# Editing a minibinder against the FAD assembly factor SdhE

Target, SdhE from Paracoccaceae (possibly a single domain of the protein): MDSVFATGVAAAAPEASDRLKRLRLRCWRRGTREMDLILGPYADGPLGELDPDALDEFERLIEAEDQDLYRWVSAQAAPPPDLAPAVLRIRAHLGVG

Starting binder, 63 residues: SEEEEELAKLLRQFRIQTKIFLIVLKDYLENGEDDEEWRRRFEEFRREFEEFVREYRERAARF

Backbone model:
């Protein structure tokens, strides 16, 4: 019996792969070059290794406007407490703590 | 002590801001020379950094 390729067979991990691709695009296309340069390299590396809760945190973090994100990452303002771990991970990737 | 904590915060802010400025400066030097929009944005960013450095120097002088 010849095997038949069925259309509609679910692709493996379609939602997780698509989510990461969308997040990486959002990081590289922020609207300010400095934020692209902070978030983009992070999205290309550490982002894909985050556990689900940390990834959810990051997604909530990047809903903020660039002005707020920049102030938090640069330690000019305190981030909301529930987002502080995500900010610290970005600083760690920059090598600044 | 409270003075040590304040100085540590100040030094951390300086280190972070300087690192970010260098990342942006490097990109400007490599990719920005013929892009008027990027040039204008970089000049704004540079002025912000220069103001930060001035404030840093004043705050640091008190320790």
């Amino acid at each position: 019996m010849d095997s038949v390729f069925a259309t509609g067979v679910a692709a493996a991990a379609p939602e997780a792969s698509d989510r990461l691709k969308r997040l990486r695009l959002r990081c590289w296309r922020r609207g300010t070059r400095e934020m692209d340069l902070i978030l983009g390299p992070y999205a290309d590396g550490p982002l894909g290794e985050l556990d689900p809760d940390a990834l959810d945190e990051f997604e909530r973090l990047i809903e903020a406007e660039d002005q707020d994100l920049y102030r938090w990452v640069s330690a000019q303002a305190a981030p909301p407490p529930d987002l502080a771990p995500a900010v610290l991970r970005i600083r760690a990737h920059l090598g600044v703590g | 002590s409270e003075e040590e904590e304040e100085l540590a915060k100040l030094l951390r802010q300086f280190r972070i801001q300087t690192k970010i400025f260098l990342i942006v400066l490097k990109d400007y030097l490599e990719n920005g020379e013929d892009d008027e929009e990027w040039r204008r944005r970089f000049e704004e960013f540079r002025r912000e950094f220069e103001e930060f450095v001035r404030e840093y120097r004043e705050r640091a002088a008190r320790f």

The site on SdhE spanned the charged pair R33 and E34, a largely nonpolar surface around L37, I38, Y70 and S74, and the loop residues A75 and V96. The starting binder laid its first helix across this surface, with I16 and I20 near the middle, and its second helix contributed W38 and F45. All structures and outcomes here were computed, not measured.

## Round 1: Q17T

Q17T, in the binder's first helix, was predicted to favor binding. Glutamine had hydrogen-bonded to target Y70 and rested against S74. The shorter threonine bonded to target Q76 instead, and binder F52 also came to lie against Q76, so the benefit may have come from engaging that loop. This variant became the current lead.

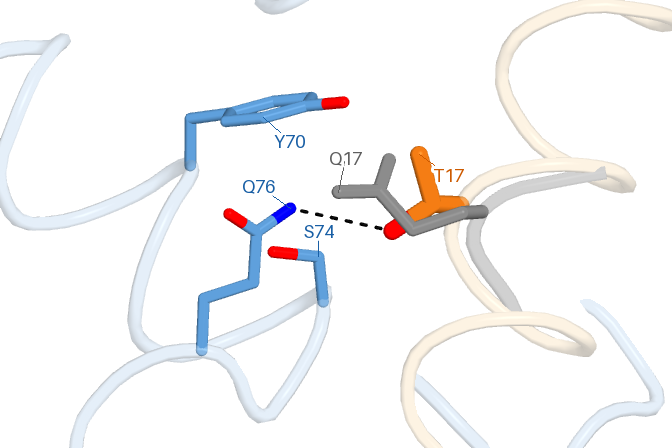
Q17T with target Y70, S74 and Q76, showing the old side chain in gray, the new one in orange and target residues in blue. Only one of the repeated predictions is pictured each time, with dashes for its possible hydrogen bonds; the text counts only contacts that most of the models share.

## Round 2: K19V

K19V, in the first helix, was binding-neutral in the model. Lysine had touched target V96 and hydrogen-bonded to the backbone of L94. Valine kept only the V96 contact, suggesting that the bond contributed little. The current lead kept K19.

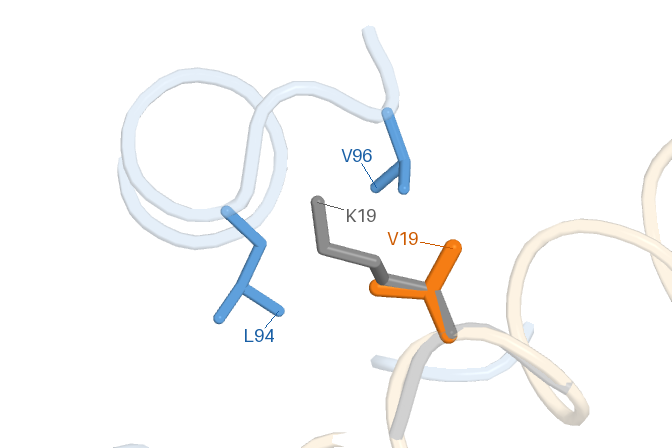
K19V with target L94 and V96.

## Round 3: D27Q

Judged against the current lead, the D27Q variant's predicted hold was looser. Glutamine still met target L37 from the first helix but, being uncharged, lost the salt bridge to R33. Binder D35 paired with R33 instead, apparently without making up the loss. D27 stayed.

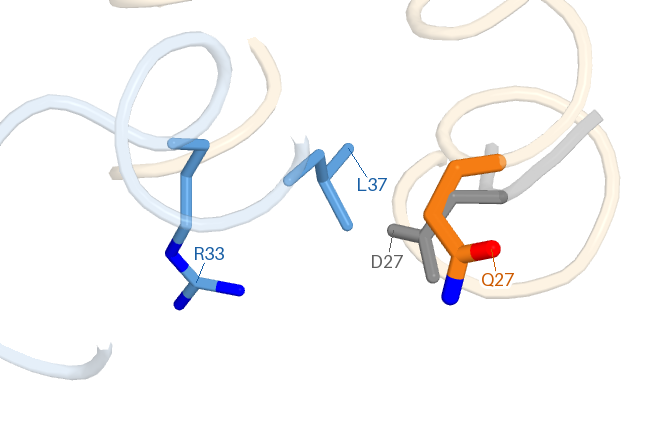
D27Q with target R33 and L37.

## Round 4: F45H

The expected effect of F45H on affinity was detrimental. Both rings lay against target E34 from the second helix, but with histidine, binder I20 lost target S74 and binder F52 lost Q76. A smaller, more polar ring may have supported the surrounding interface less well. The edit was dropped.

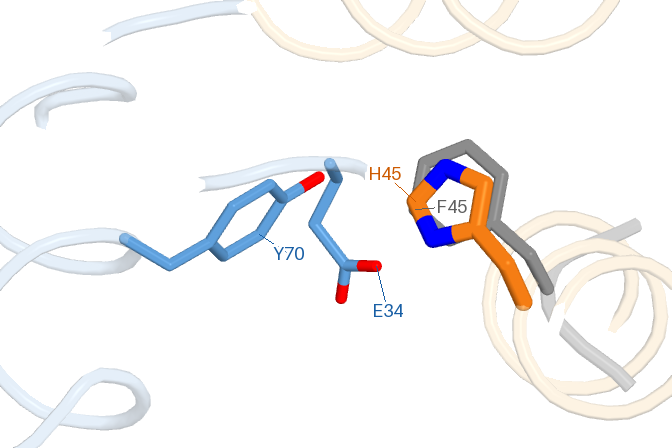
F45H with target E34 and Y70.

## Round 5: Q13A

Q13A, in the first helix, favored binding in the prediction. Alanine gave up a hydrogen bond to the backbone of target A75 but still touched that residue, and binder I16 gained contact with target R91. A small side chain may have let the helix settle more snugly. Q13A joined Q17T in the current lead.

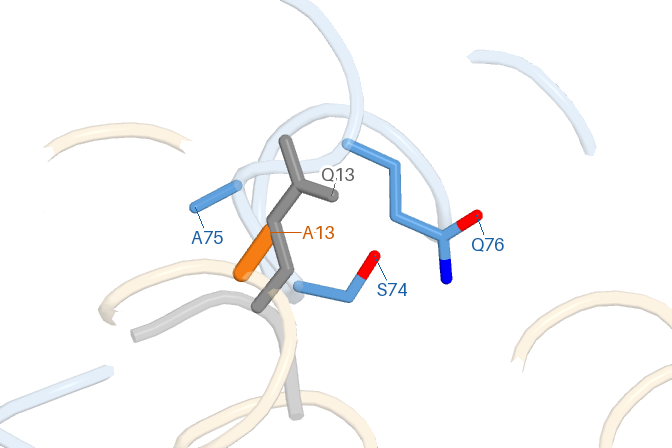
Q13A with target S74, A75 and Q76.

## Round 6: K19E and F45M

Together, K19E and F45M were a large predicted loss for binding. Glutamate kept the contact with target V96, while methionine held on to E34 but traded Y70 for R33. Binder I16 lost target R91, and binder R12 sat near that arginine, where the two positive charges could repel. Neither edit could be blamed separately, and neither was kept.

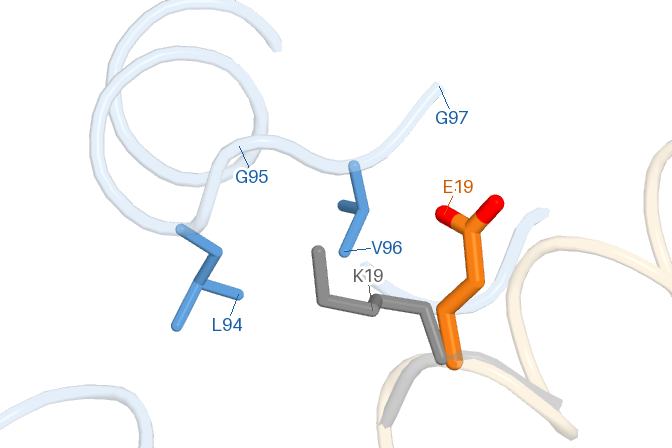
K19E with target L94, G95, V96 and G97.

## Round 7: F45L

The F45L variant's modelled hold was looser than the current lead's. Phenylalanine in this lead touched both target E34 and Y70, whereas leucine reached only E34, and binder I16 lost R91. Being hydrophobic seemed insufficient without the broad ring, so F45 remained.

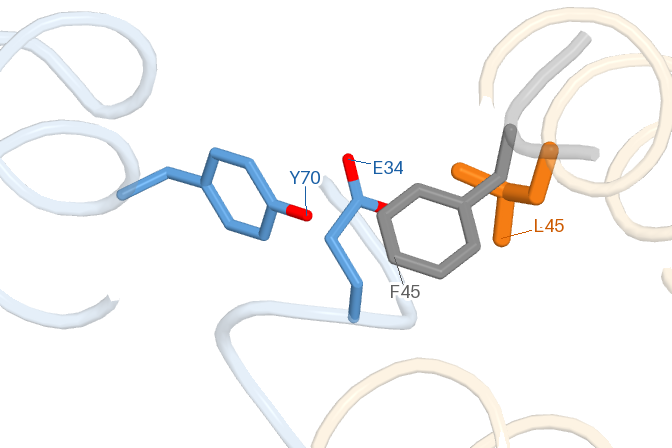
F45L with target E34 and Y70.

## Round 8: I20F

I20F was expected to be detrimental to affinity. Isoleucine, in the first helix, sat against target I38, Y70 and S74. Phenylalanine added V73 and L94, but binder I16 lost R91. The ring may have crowded a space already well filled, a reminder that extra contacts need not mean a better fit. I20 stayed.

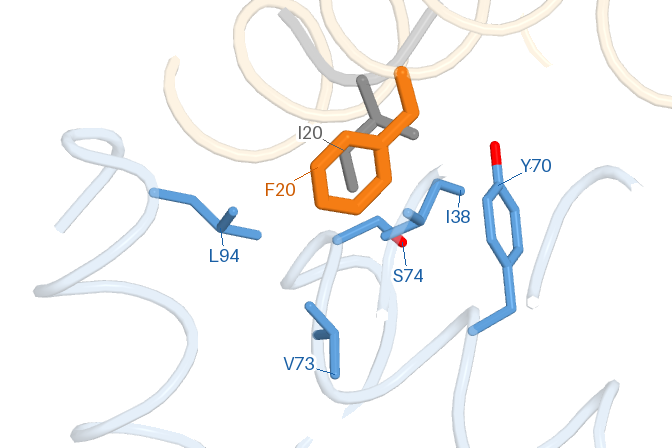
I20F with target I38, Y70, V73, S74 and L94.

## Round 9: A13G and R15I

A13G and R15I, both in the first helix, were predicted to strongly disfavor binding. Glycine only grazed target S74 and A75. Isoleucine lost the arginine's hydrogen bond to the backbone of target V96 and found no lasting partner, while binder I16 again lost R91. Glycine also tends to destabilize helices, but either edit could have been responsible. Both were discarded.

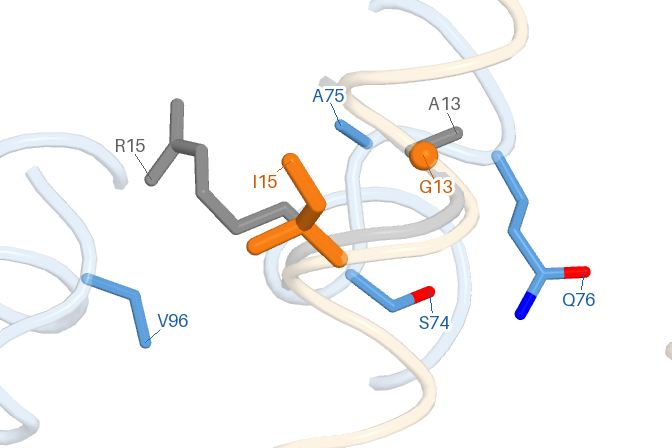
A13G and R15I with target S74, A75, Q76 and V96.

## Round 10: F45V

F45V was a computed loss for binding. Valine hardly reached target E34 and missed Y70 altogether, so it was probably too short to fill the space the ring had occupied. The current lead was unchanged.

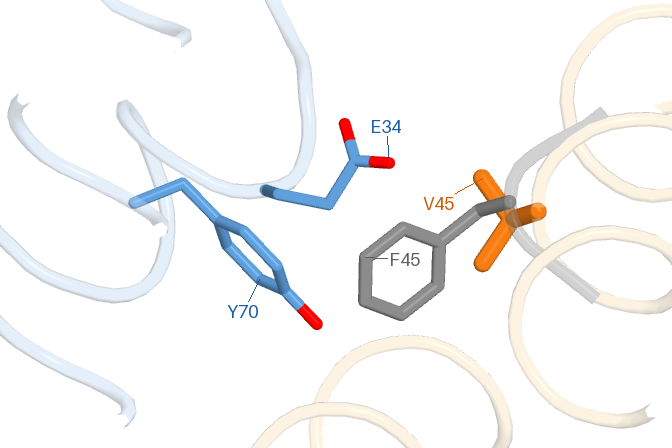
F45V with target E34 and Y70.

## Round 11: K19Y and D27Q

With K19Y and D27Q, the predicted hold was looser than the current lead's. Tyrosine touched target V96 as lysine had, glutamine again lost the salt bridge to R33, and binder I16 lost R91. Since D27Q had been unfavorable alone, it was the likelier cause, leaving tyrosine's own effect unknown. Neither was carried forward.

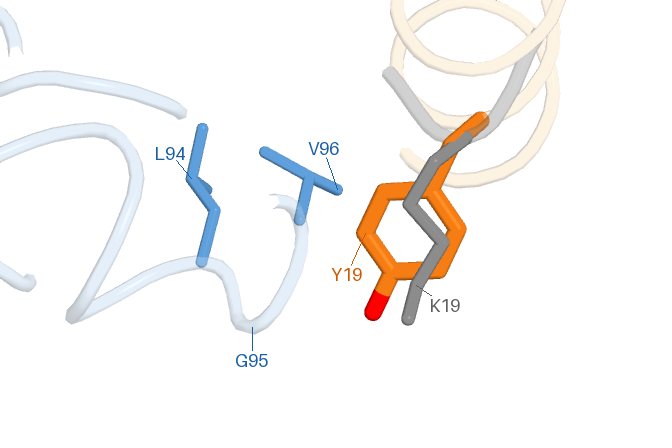
K19Y with target L94, G95 and V96.

## Round 12: I16L and E48R

The expected effect of I16L with E48R on affinity was beneficial. Leucine, in the first helix, kept target S74, R91 and V96 and added the nonpolar L94. In the second helix, arginine replaced a glutamate that had no stable partner and formed a salt bridge with target E34. Binder R41 moved from E34 to a hydrogen bond with the backbone of target G31, and binder K19 lost V96. Better packing, charge pairing or both could explain the gain. Both edits entered the current lead.

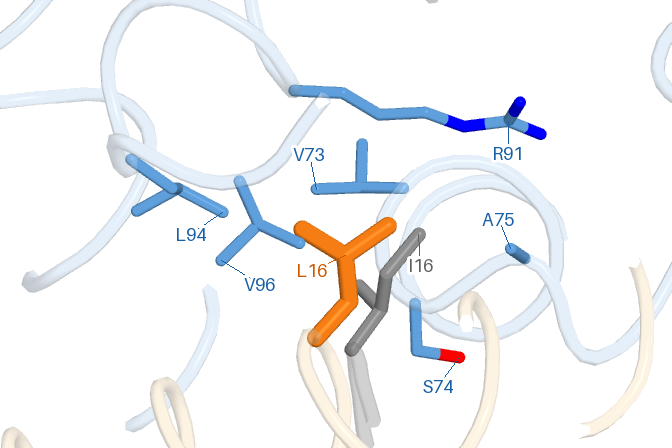
I16L with target V73, S74, A75, R91, L94 and V96.

## Round 13: F45R

F45R disfavored binding in the model. Arginine formed a salt bridge with target E34 but lost Y70. Binder R48 lost its own bridge to E34, and binder L16 lost L94. The new ion pair appeared merely to replace an existing one, at the cost of the ring's packing. F45 was retained.

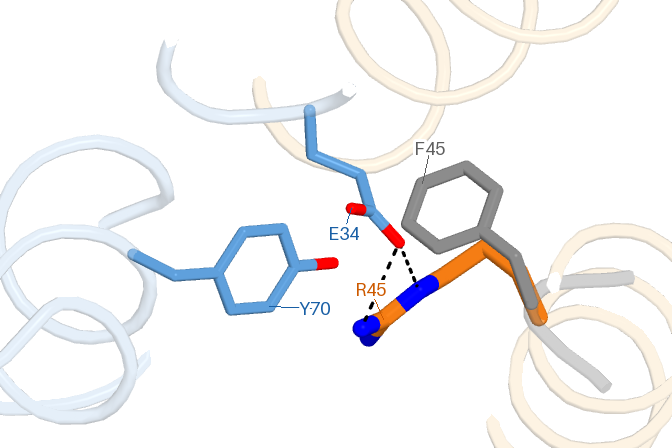
F45R with target E34 and Y70.

## Round 14: N31R and W38E

N31R with W38E was a predicted gain for binding. In the first helix, arginine lay against target R33, where asparagine had made no consistent contact. In the second, glutamate gave up tryptophan's contact with R33 and gained no partner. With positive charges now side by side, the contacts did not readily explain the result. Both edits joined the current lead.

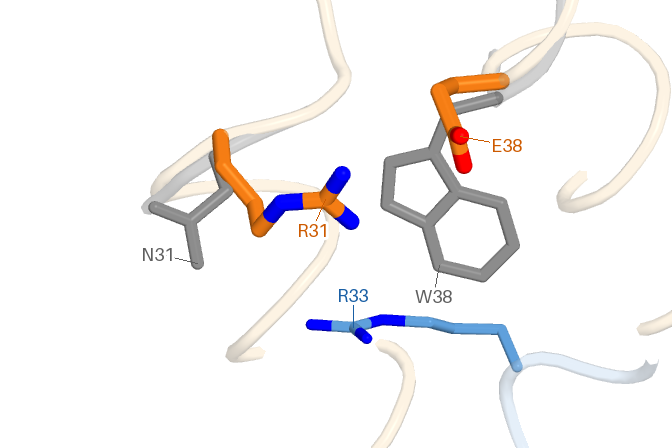
N31R and W38E with target R33.

## Round 15: F52M

Against the current lead, the F52M variant's computed hold was looser. Methionine, in the second helix, kept target Q76 and added Y70, but binder T17 lost its hydrogen bond to Q76 and binder R15 lost V96. The rigid ring may have helped position Q76 for that bond. F52 stayed.

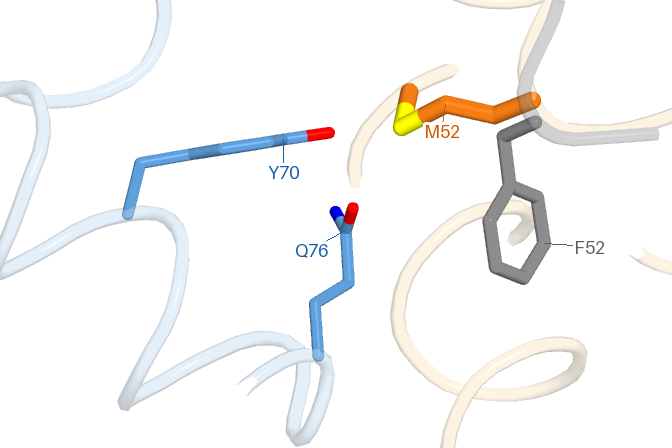
F52M with target Y70 and Q76.

## Round 16: A13Y and R31K

A13Y with R31K was expected to be highly detrimental to affinity. Tyrosine spread over target S74, A75 and Q76 and hydrogen-bonded to Q76, while binder T17, R15 and L16 lost Q76, V96 and L94, respectively. Lysine kept a positive charge near target R33 without arginine's packing, though binder V24 now touched R33. Bulk at position 13 may have displaced the helix, but its effect was not isolated. Both edits were dropped.

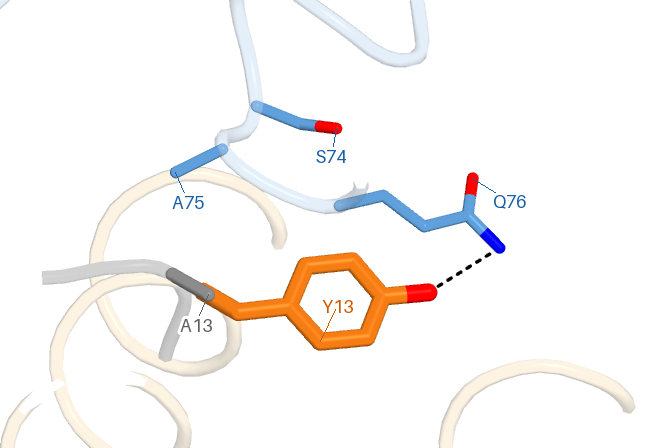
A13Y with target S74, A75 and Q76.

## Round 17: A13V and R48G

A13V and R48G together were predicted to disfavor binding. Valine touched target Q76 as well as A75, glycine removed the salt bridge to E34, and binder R15 and L16 again lost V96 and L94. Crowding, the missing charge or a less stable second helix could each have contributed. The current lead stood.

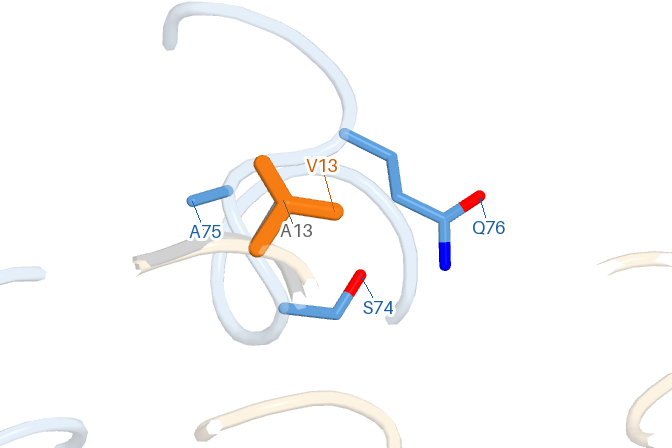
A13V with target S74, A75 and Q76.

## The best design

The round 14 design, carrying Q13A, I16L, Q17T, N31R, W38E and E48R, was the best overall. Its interface was confidently modelled, and its predicted binding was far better than the starting binder's.

Final binder: SEEEEELAKLLRAFRLTTKIFLIVLKDYLERGEDDEEERRRFEEFRRRFEEFVREYRERAARF

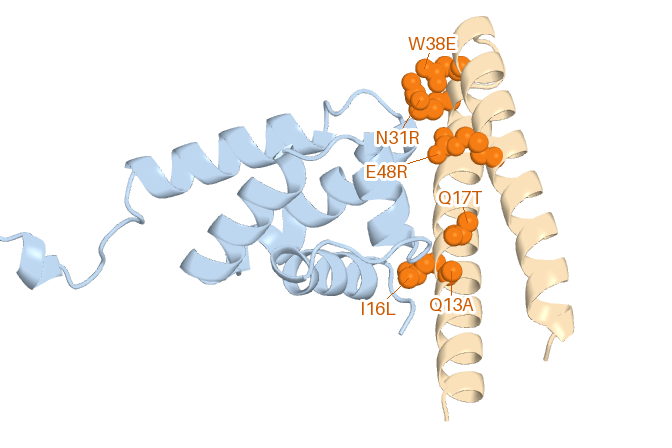
The whole final complex, with the target in pale blue, the binder in pale orange and the side chains that differ from the start as orange spheres.

## What SdhE wants from a binder

The predictions favored a nonpolar center, with binder L16 against target S74, R91, L94 and V96, and isoleucine rather than a bulkier ring at position 20. Phenylalanine was preferred at 45, over target E34 and Y70, and at 52, beside Q76. Along the A75–Q76 loop, they favored small side chains: alanine at 13 and a hydrogen-bonding threonine at 17.

They also favored opposite charges facing the target's charged pair, with binder D27 at R33 and binder R48 at E34, although R48, like L16, R31 and E38, was introduced only as part of a pair. Position 19 tolerated valine.

The changes to avoid, by these predictions, were neutralizing D27, enlarging I20 and replacing F45 or F52. Glycine or larger residues at 13 also looked risky, though each was tried only alongside another edit.